Interviewer: The target is a FeoA-like domain-containing protein from Planctomycetota, possibly just one domain of it: MENIVPMELMAAGEVGHVVQVDGSPEVVHRLAEMGLREQVRVMMVQPGRPCIVAVGDHRLSLRMDDEAEILVALTVIP

The starting nanobody is: QVQLQESGGGLEQPGGSLRLSCATSGVGFRIFTIGWYRQAPGKQRELVATFRGEVKKIYADFVEGRFTISRDNAKNTVYLQMNGLRPEDTAVYYCHAFVKNLVTGRYRQYWGQGTQVTVSS

Modelled complex:
């Protein structure tokens, strides 16, 4: 079964990869510049608003607003 | 297409209870999350409670154990039992779902039209 969740609903420590980024063209472009684009591996470090996510070797502080949605396919759920 | 229809809103006194229902209809989709958001006048929409998958429930901190989300898959309906209502719970409550369209493979979100909950002060 697929285990797709919006990024804001990931629990701390969950890992996955981005499957879809929705938003205005400006928001999607900004997220991609930060490294958040399809197929990129992510880990939720600290849920919340803002949340802290790990992308590659760095962490991003993200405030998910009404204009953006990042969907993540979770990697293996025990 | 997916349709979400809320019901059960109304006027209550502080400390009272309401039960909201969200009936889902349509074919050709698979639901990944389904739950409740609310929006008070002049405020941003905020999560109240949602299912993540079939079983996992997520509640906003302000719920403080007063609300319970549940579902009846035979009736394709999700419920929000709201107890201990406070004036600050006054808002329009929206059913919301993330789904996969099984025909297109795209992930989409859907909102209901909302149901008003008013708690007198």
């Amino acid at each position: 079964m697929e285990n797709i969740v919006p990024m804001e609903l990931m629990a701390a420590g969950e890992v996955g990869h981005v499957v879809q980024v929705d938003g205005s063209p400006e928001v999607v472009h900004r997220l991609a510049e930060m490294g958040l684009r399809e197929q990129v591996r992510v880990m939720m470090v600290q849920p919340g608003r803002p949340c802290i996510v790990a992308v590659g070797d760095h962490r991003l502080s993200l405030r998910m607003d009404d204009e953006a949605e990042i969907l993540v396919a979770l990697t293996v759920i025990p | 297409q997916v349709q979400l229809q809320e019901s059960g809103g109304g006027l209550e006194q502080p400390g009272g209870s309401l039960r909201l229902s969200c009936a889902t209809s349509g074919v050709g989709f698979r639901i990944f999350t389904i739950g409740w958001y609310r929006q008070a006048p002049g405020k941003q929409r905020e999560l109240v409670a949602t299912f993540r998958g079939e079983v996992k429930k997520i509640y906003a901190d302000f719920v403080e154990g007063r609300f319970t989300i549940s579902r009846d898959n035979a009736k394709n309906t999700v419920y929000l039992q709201m107890n201990g209502l406070r004036p600050e719970d006054t808002a329009v409550y929206y059913c919301h779902a993330f789904v996969k369209n099984l025909v297109t493979g795209r992930y989409r979100q859907y909102w209901g039209q909302g149901t008003q909950v008013t708690v007198s002060s």

Where does it sit?

Designer: On target strands around I4, V5, P6, V19, Q20 and L71, with helical L9 and charged E14, E69 and R49 also involved. Numbering is sequential along each chain. All structures and outcomes here come from a prediction model, so real binding may differ.

Interviewer: The first round tries R52→K in CDR2 and K100→R in CDR3.

Designer: Predicted affinity falls sharply. R52 forms a salt bridge with target E14 and hydrogen-bonds to the L9 backbone, while K100 pairs with target E2. Both swaps keep the charge, yet no reliable pose emerges, so side-chain geometry may matter.

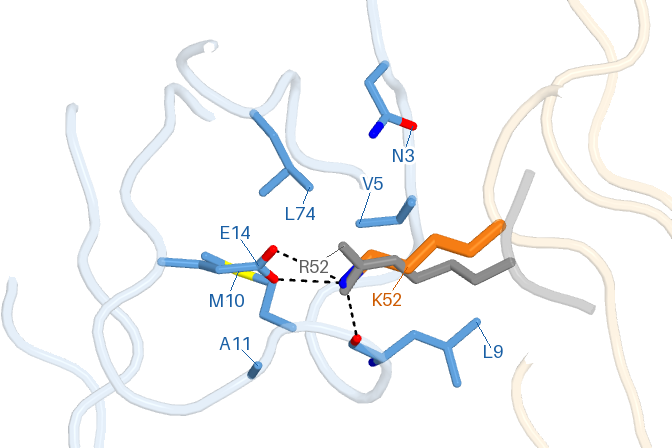
R52→K near target L9 and E14, with the old side chain gray, the new orange and target residues blue. Each close-up shows one of several predicted models, with close polar atoms joined by dashes; the text follows the consensus of the predictions, so the two can differ.

Interviewer: What about R106→G and Y107→R in CDR3?

Designer: The modelled interaction gets much weaker, with no convincing pose. R106 rests against target Q20, and Y107 covers target I4, V19 and L71. Glycine has no side chain, and arginine probably suits that greasy patch poorly.

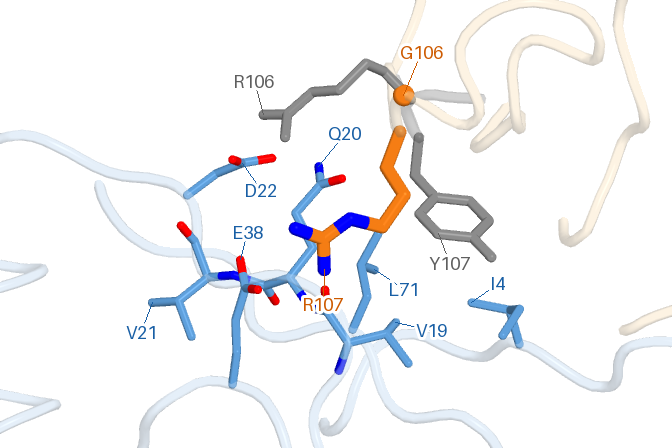
R106→G and Y107→R near target I4, V19, Q20 and L71.

Interviewer: And R52→L with K100→L?

Designer: That comes out far behind in the prediction. Leucines cannot form the salt bridges to target E14 and E2, and the model cannot place the binder confidently.

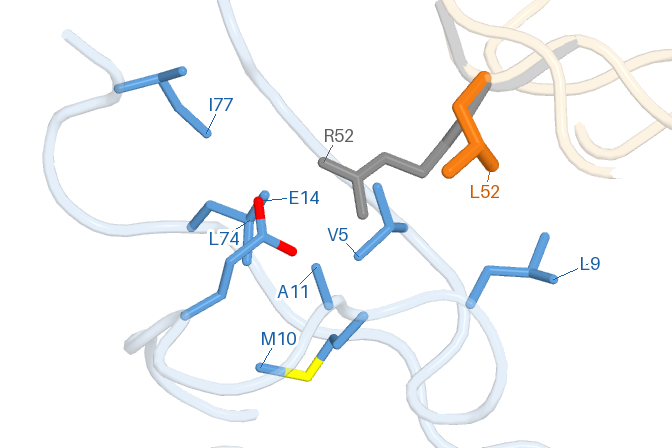
R52→L near target V5, L9 and E14.

Interviewer: Next, T33→V in CDR1 and F98→L in CDR3?

Designer: Predicted affinity rises, making this the current lead. T33 only grazes target P6 and L9, whereas V33 packs against V5. L98 keeps phenylalanine's contacts with target P6 and L71, drops E69 and gains I4 and V5. Branched hydrocarbon side chains plausibly fit this nonpolar strand, though neither swap is isolated. Packing on target L9 also passes from binder T50, R52 and I58 to framework L47.

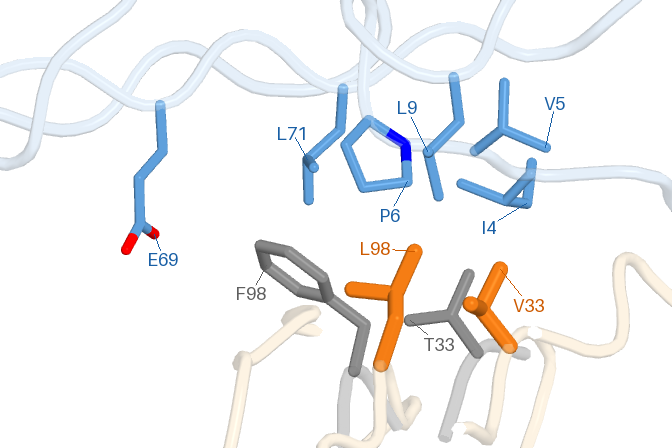
T33→V and F98→L near target I4, V5, P6 and L71.

Interviewer: How do V33→Y and Y107→I fare?

Designer: Far behind the current lead in the prediction, without a dependable pose. Tyrosine may crowd target V5, while isoleucine lacks the broad ring that spans target I4, V19 and L71.

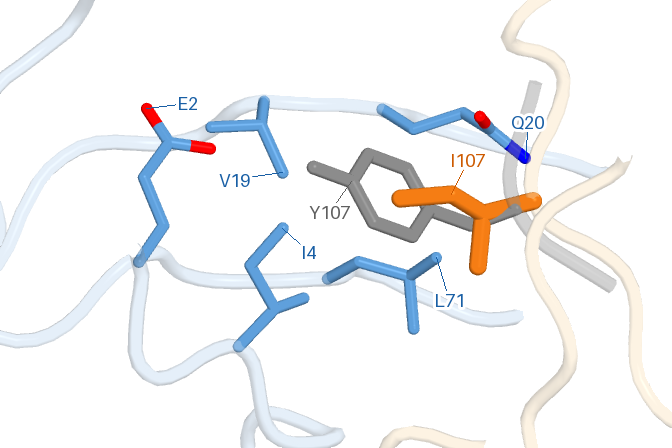
Y107→I near target I4, V19 and L71.

Interviewer: Take F32→I in CDR1 with R52→L.

Designer: The modelled interaction gets weaker. The binder docks differently: position 32 moves from target E2 and I4 to E69 and L71, and position 52 leaves target V5, L9 and E14 for I4, V19 and Q20.

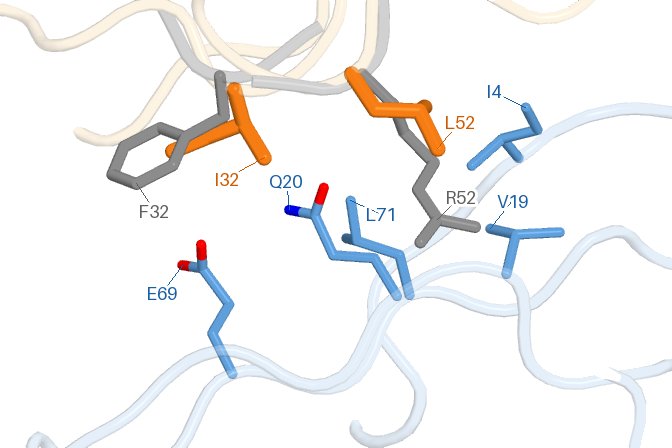
F32→I and R52→L near target I4, V19, E69 and L71.

Interviewer: What happens with F32→W and K100→R?

Designer: Predicted affinity falls. The larger ring adds target N3 to E2 and I4, but R100 loses lysine's faint touch on target E2, and binder L47 leaves target L9. Extra contact in one place may cost fit elsewhere.

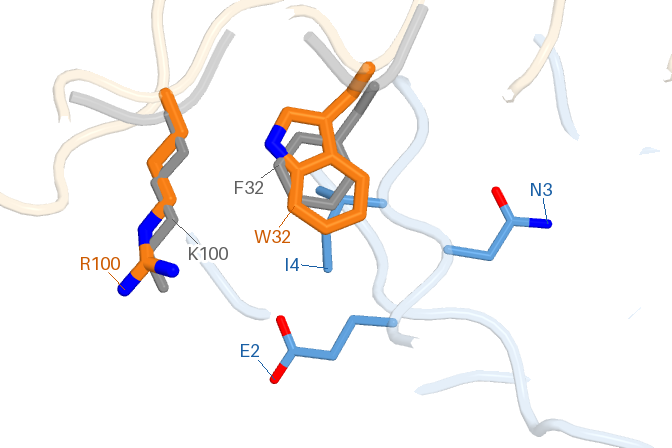
F32→W and K100→R near target E2, N3 and I4.

Interviewer: And F32→Q with R52→I?

Designer: A large drop in predicted affinity. The ring against target E2 and I4 goes, as does the charge facing target E14, and no trustworthy pose appears.

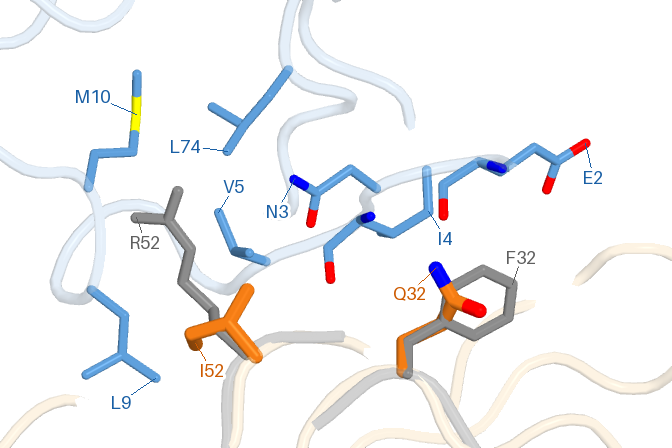
F32→Q and R52→I near target E2, I4, V5 and L9.

Interviewer: How about R52→V and Y107→F?

Designer: This comes out behind in the prediction. The pose changes, taking position 52 from target V5, L9 and E14 to Q20, and the ring at 107 from its I4 and V19 patch to target P6, E8 and E69. Either swap could drive the move.

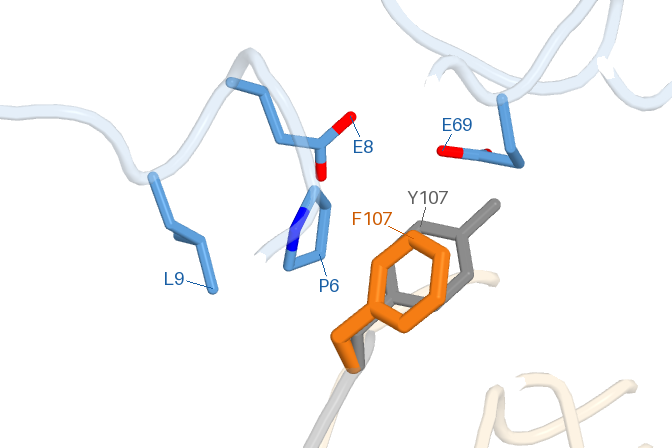
Y107→F near target P6, E8 and E69.

Interviewer: Now F32→E with R52→I?

Designer: The modelled interaction gets stronger, and this becomes the current lead. E32 keeps contact with target I4, though not E2. I52 gives up the bonds to target E14 and L9 but packs against N3 and V5, so arginine is dispensable here. Only position 32 separates this from the F32→Q round, so glutamate is favored over glutamine. The contacts do not show why.

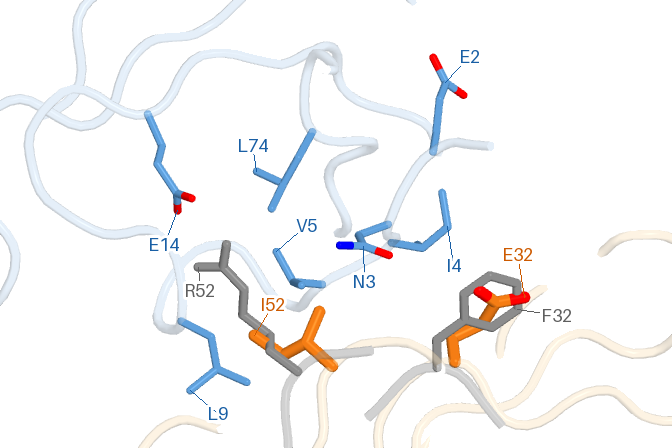
F32→E and R52→I near target N3, I4, V5 and E14.

Interviewer: What do K100→Q and R108→K, both in CDR3, do?

Designer: Predicted affinity rises, and both swaps join the current lead. Neither position holds a lasting target contact before or after, so the contacts leave the gain unexplained.

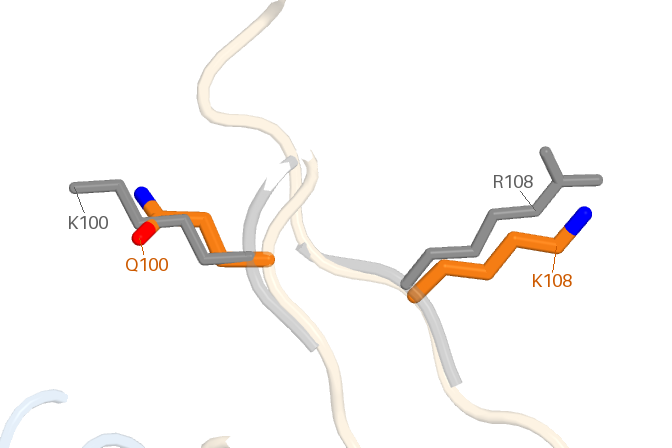
K100→Q and R108→K, with no target residue close enough to draw.

Interviewer: Then E32→Q and V33→T?

Designer: They come out behind in the prediction. Both positions keep their contacts, with target I4 and V5 respectively, but framework R45 loses its salt bridge to target D66. Removing the charge at 32 or adding a hydroxyl at 33 may subtly shift the binder.

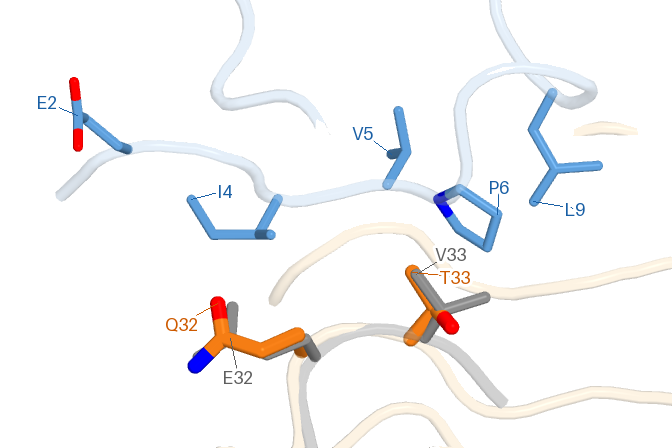
E32→Q and V33→T near target I4 and V5.

Interviewer: What about K56→H in CDR2 with R106→S?

Designer: The modelled interaction gets much weaker. In the current lead, K56 pairs with target E14 and R106 with target D22. Histidine makes no stable contact, and serine only brushes target Q20. These acids probably need long, positive partners.

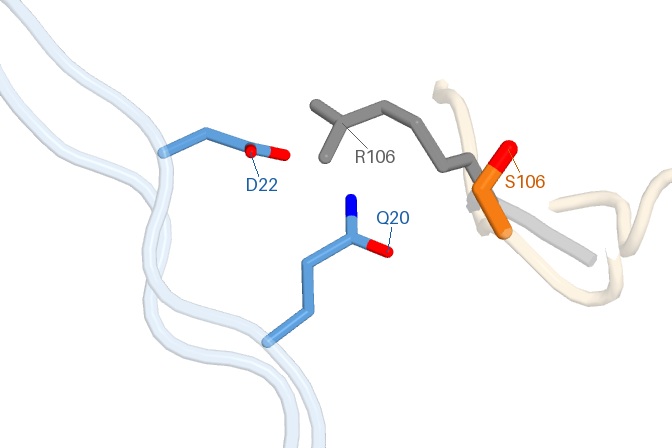
R106→S near target Q20 and D22.

Interviewer: And L98→E with Y107→L?

Designer: Predicted affinity falls steeply, with no credible pose. Glutamate brings a charge where L98 meets target I4, V5, P6 and L71, a likely burial penalty, and leucine removes the ring from the neighbouring patch.

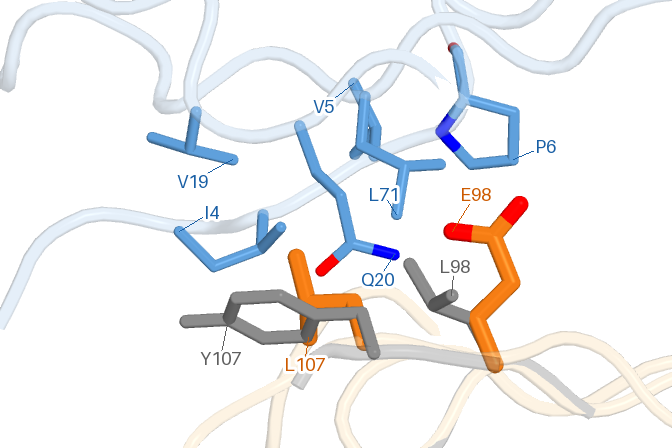
L98→E and Y107→L near target I4, P6, V19 and L71.

Interviewer: How do T50→L and G53→A in CDR2 turn out?

Designer: Far behind in the prediction, with the placement uncertain. T50 only skims target L9, and G53 target N3. There may be little room for larger residues, or the loop may need glycine's flexibility.

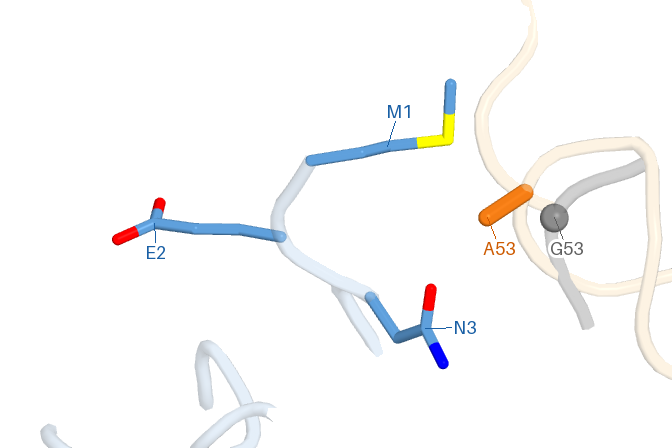
G53→A near target M1, E2 and N3.

Interviewer: Consider T50→D with L98→S.

Designer: The modelled interaction gets far weaker, and no pose is convincing. Aspartate puts a charge near greasy target L9, and serine is probably too small and polar to replace leucine against target I4, V5, P6 and L71.

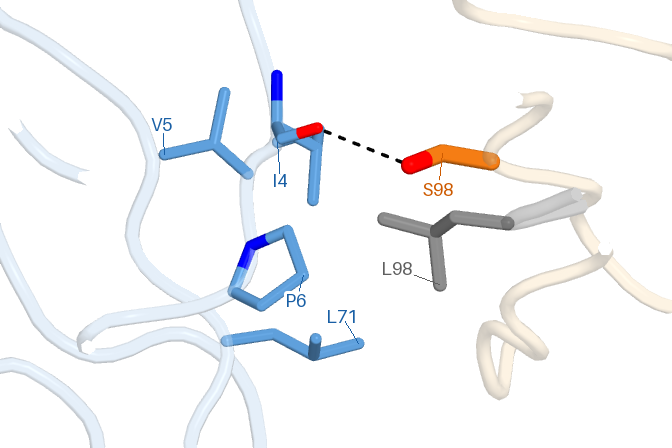
L98→S near target I4, V5, P6 and L71.

Interviewer: What about I52→R, with Q109→G in CDR3?

Designer: Predicted affinity falls a long way. Arginine trades target N3 for its old bonds to E14 and L9, and binder T50 packs against target L9 again. But glycine loses glutamine's contact with target E69, and binder R45 parts from target D66. Restored bonds do not guarantee a better interface.

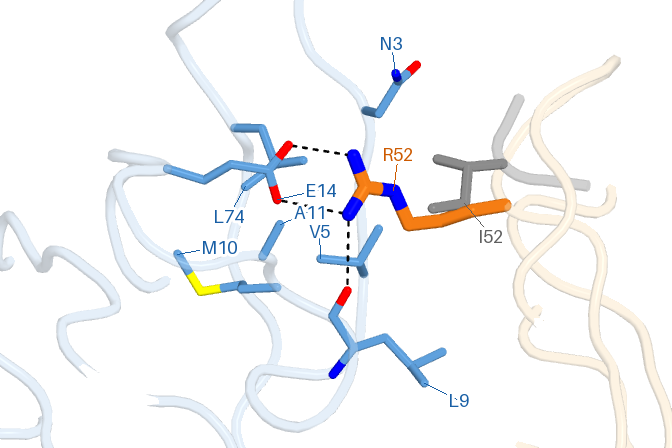
I52→R near target V5, L9 and E14.

Interviewer: And R106→S with Y107→F?

Designer: It comes out far behind in the prediction. F107 keeps tyrosine's packing and its backbone hydrogen bond to target Q20. S106 loses the salt bridge to target D22 and most contact with Q20, while binder R45 loses target D66. That points toward position 106, without isolating it.

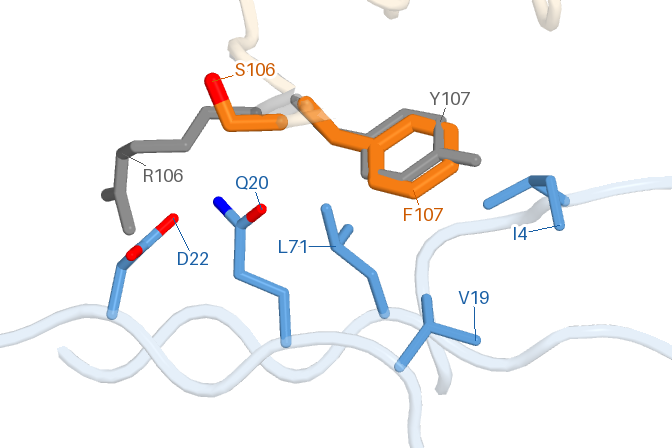
R106→S and Y107→F near target V19, Q20 and D22.

Interviewer: Which design is best overall?

Designer: The one carrying F32→E, T33→V, R52→I, F98→L, K100→Q and R108→K. Its predicted affinity is far above the start's, with moderate confidence in the interface: QVQLQESGGGLEQPGGSLRLSCATSGVGFRIEVIGWYRQAPGKQRELVATFIGEVKKIYADFVEGRFTISRDNAKNTVYLQMNGLRPEDTAVYYCHALVQNLVTGRYKQYWGQGTQVTVSS

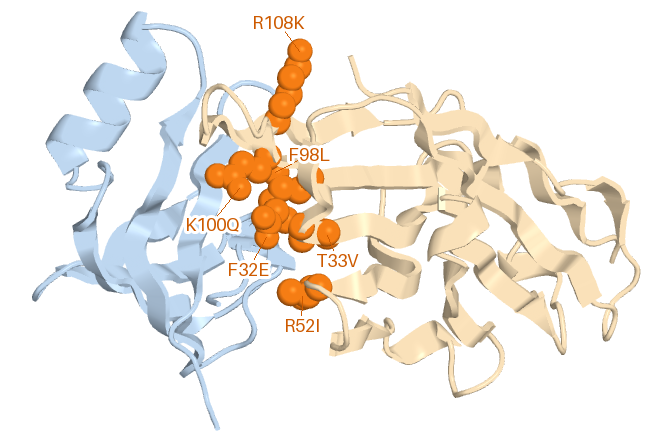
The final complex, with the target pale blue, the binder pale orange and changed side chains as orange spheres.

Interviewer: So what does this target want?

Designer: The predictions favor a nonpolar centre: binder V33, I52 and L98 against the target's N3 to P6 stretch, L47 on target L9, and Y107 across target I4, V19, Q20 and L71. With I52, they prefer glutamate to glutamine at 32. Around the rim they favor long positive side chains, with binder R45, K56 and R106 meeting target D66, E14 and D22, and glutamines at 44 and 109 meeting target R49 and E69.

They disfavor designs with polar residues at 98, no ring at 107, a short side chain at 106, or extra bulk at 33, 50 and 53. Since swaps come in pairs, most of these single-position preferences remain inferences.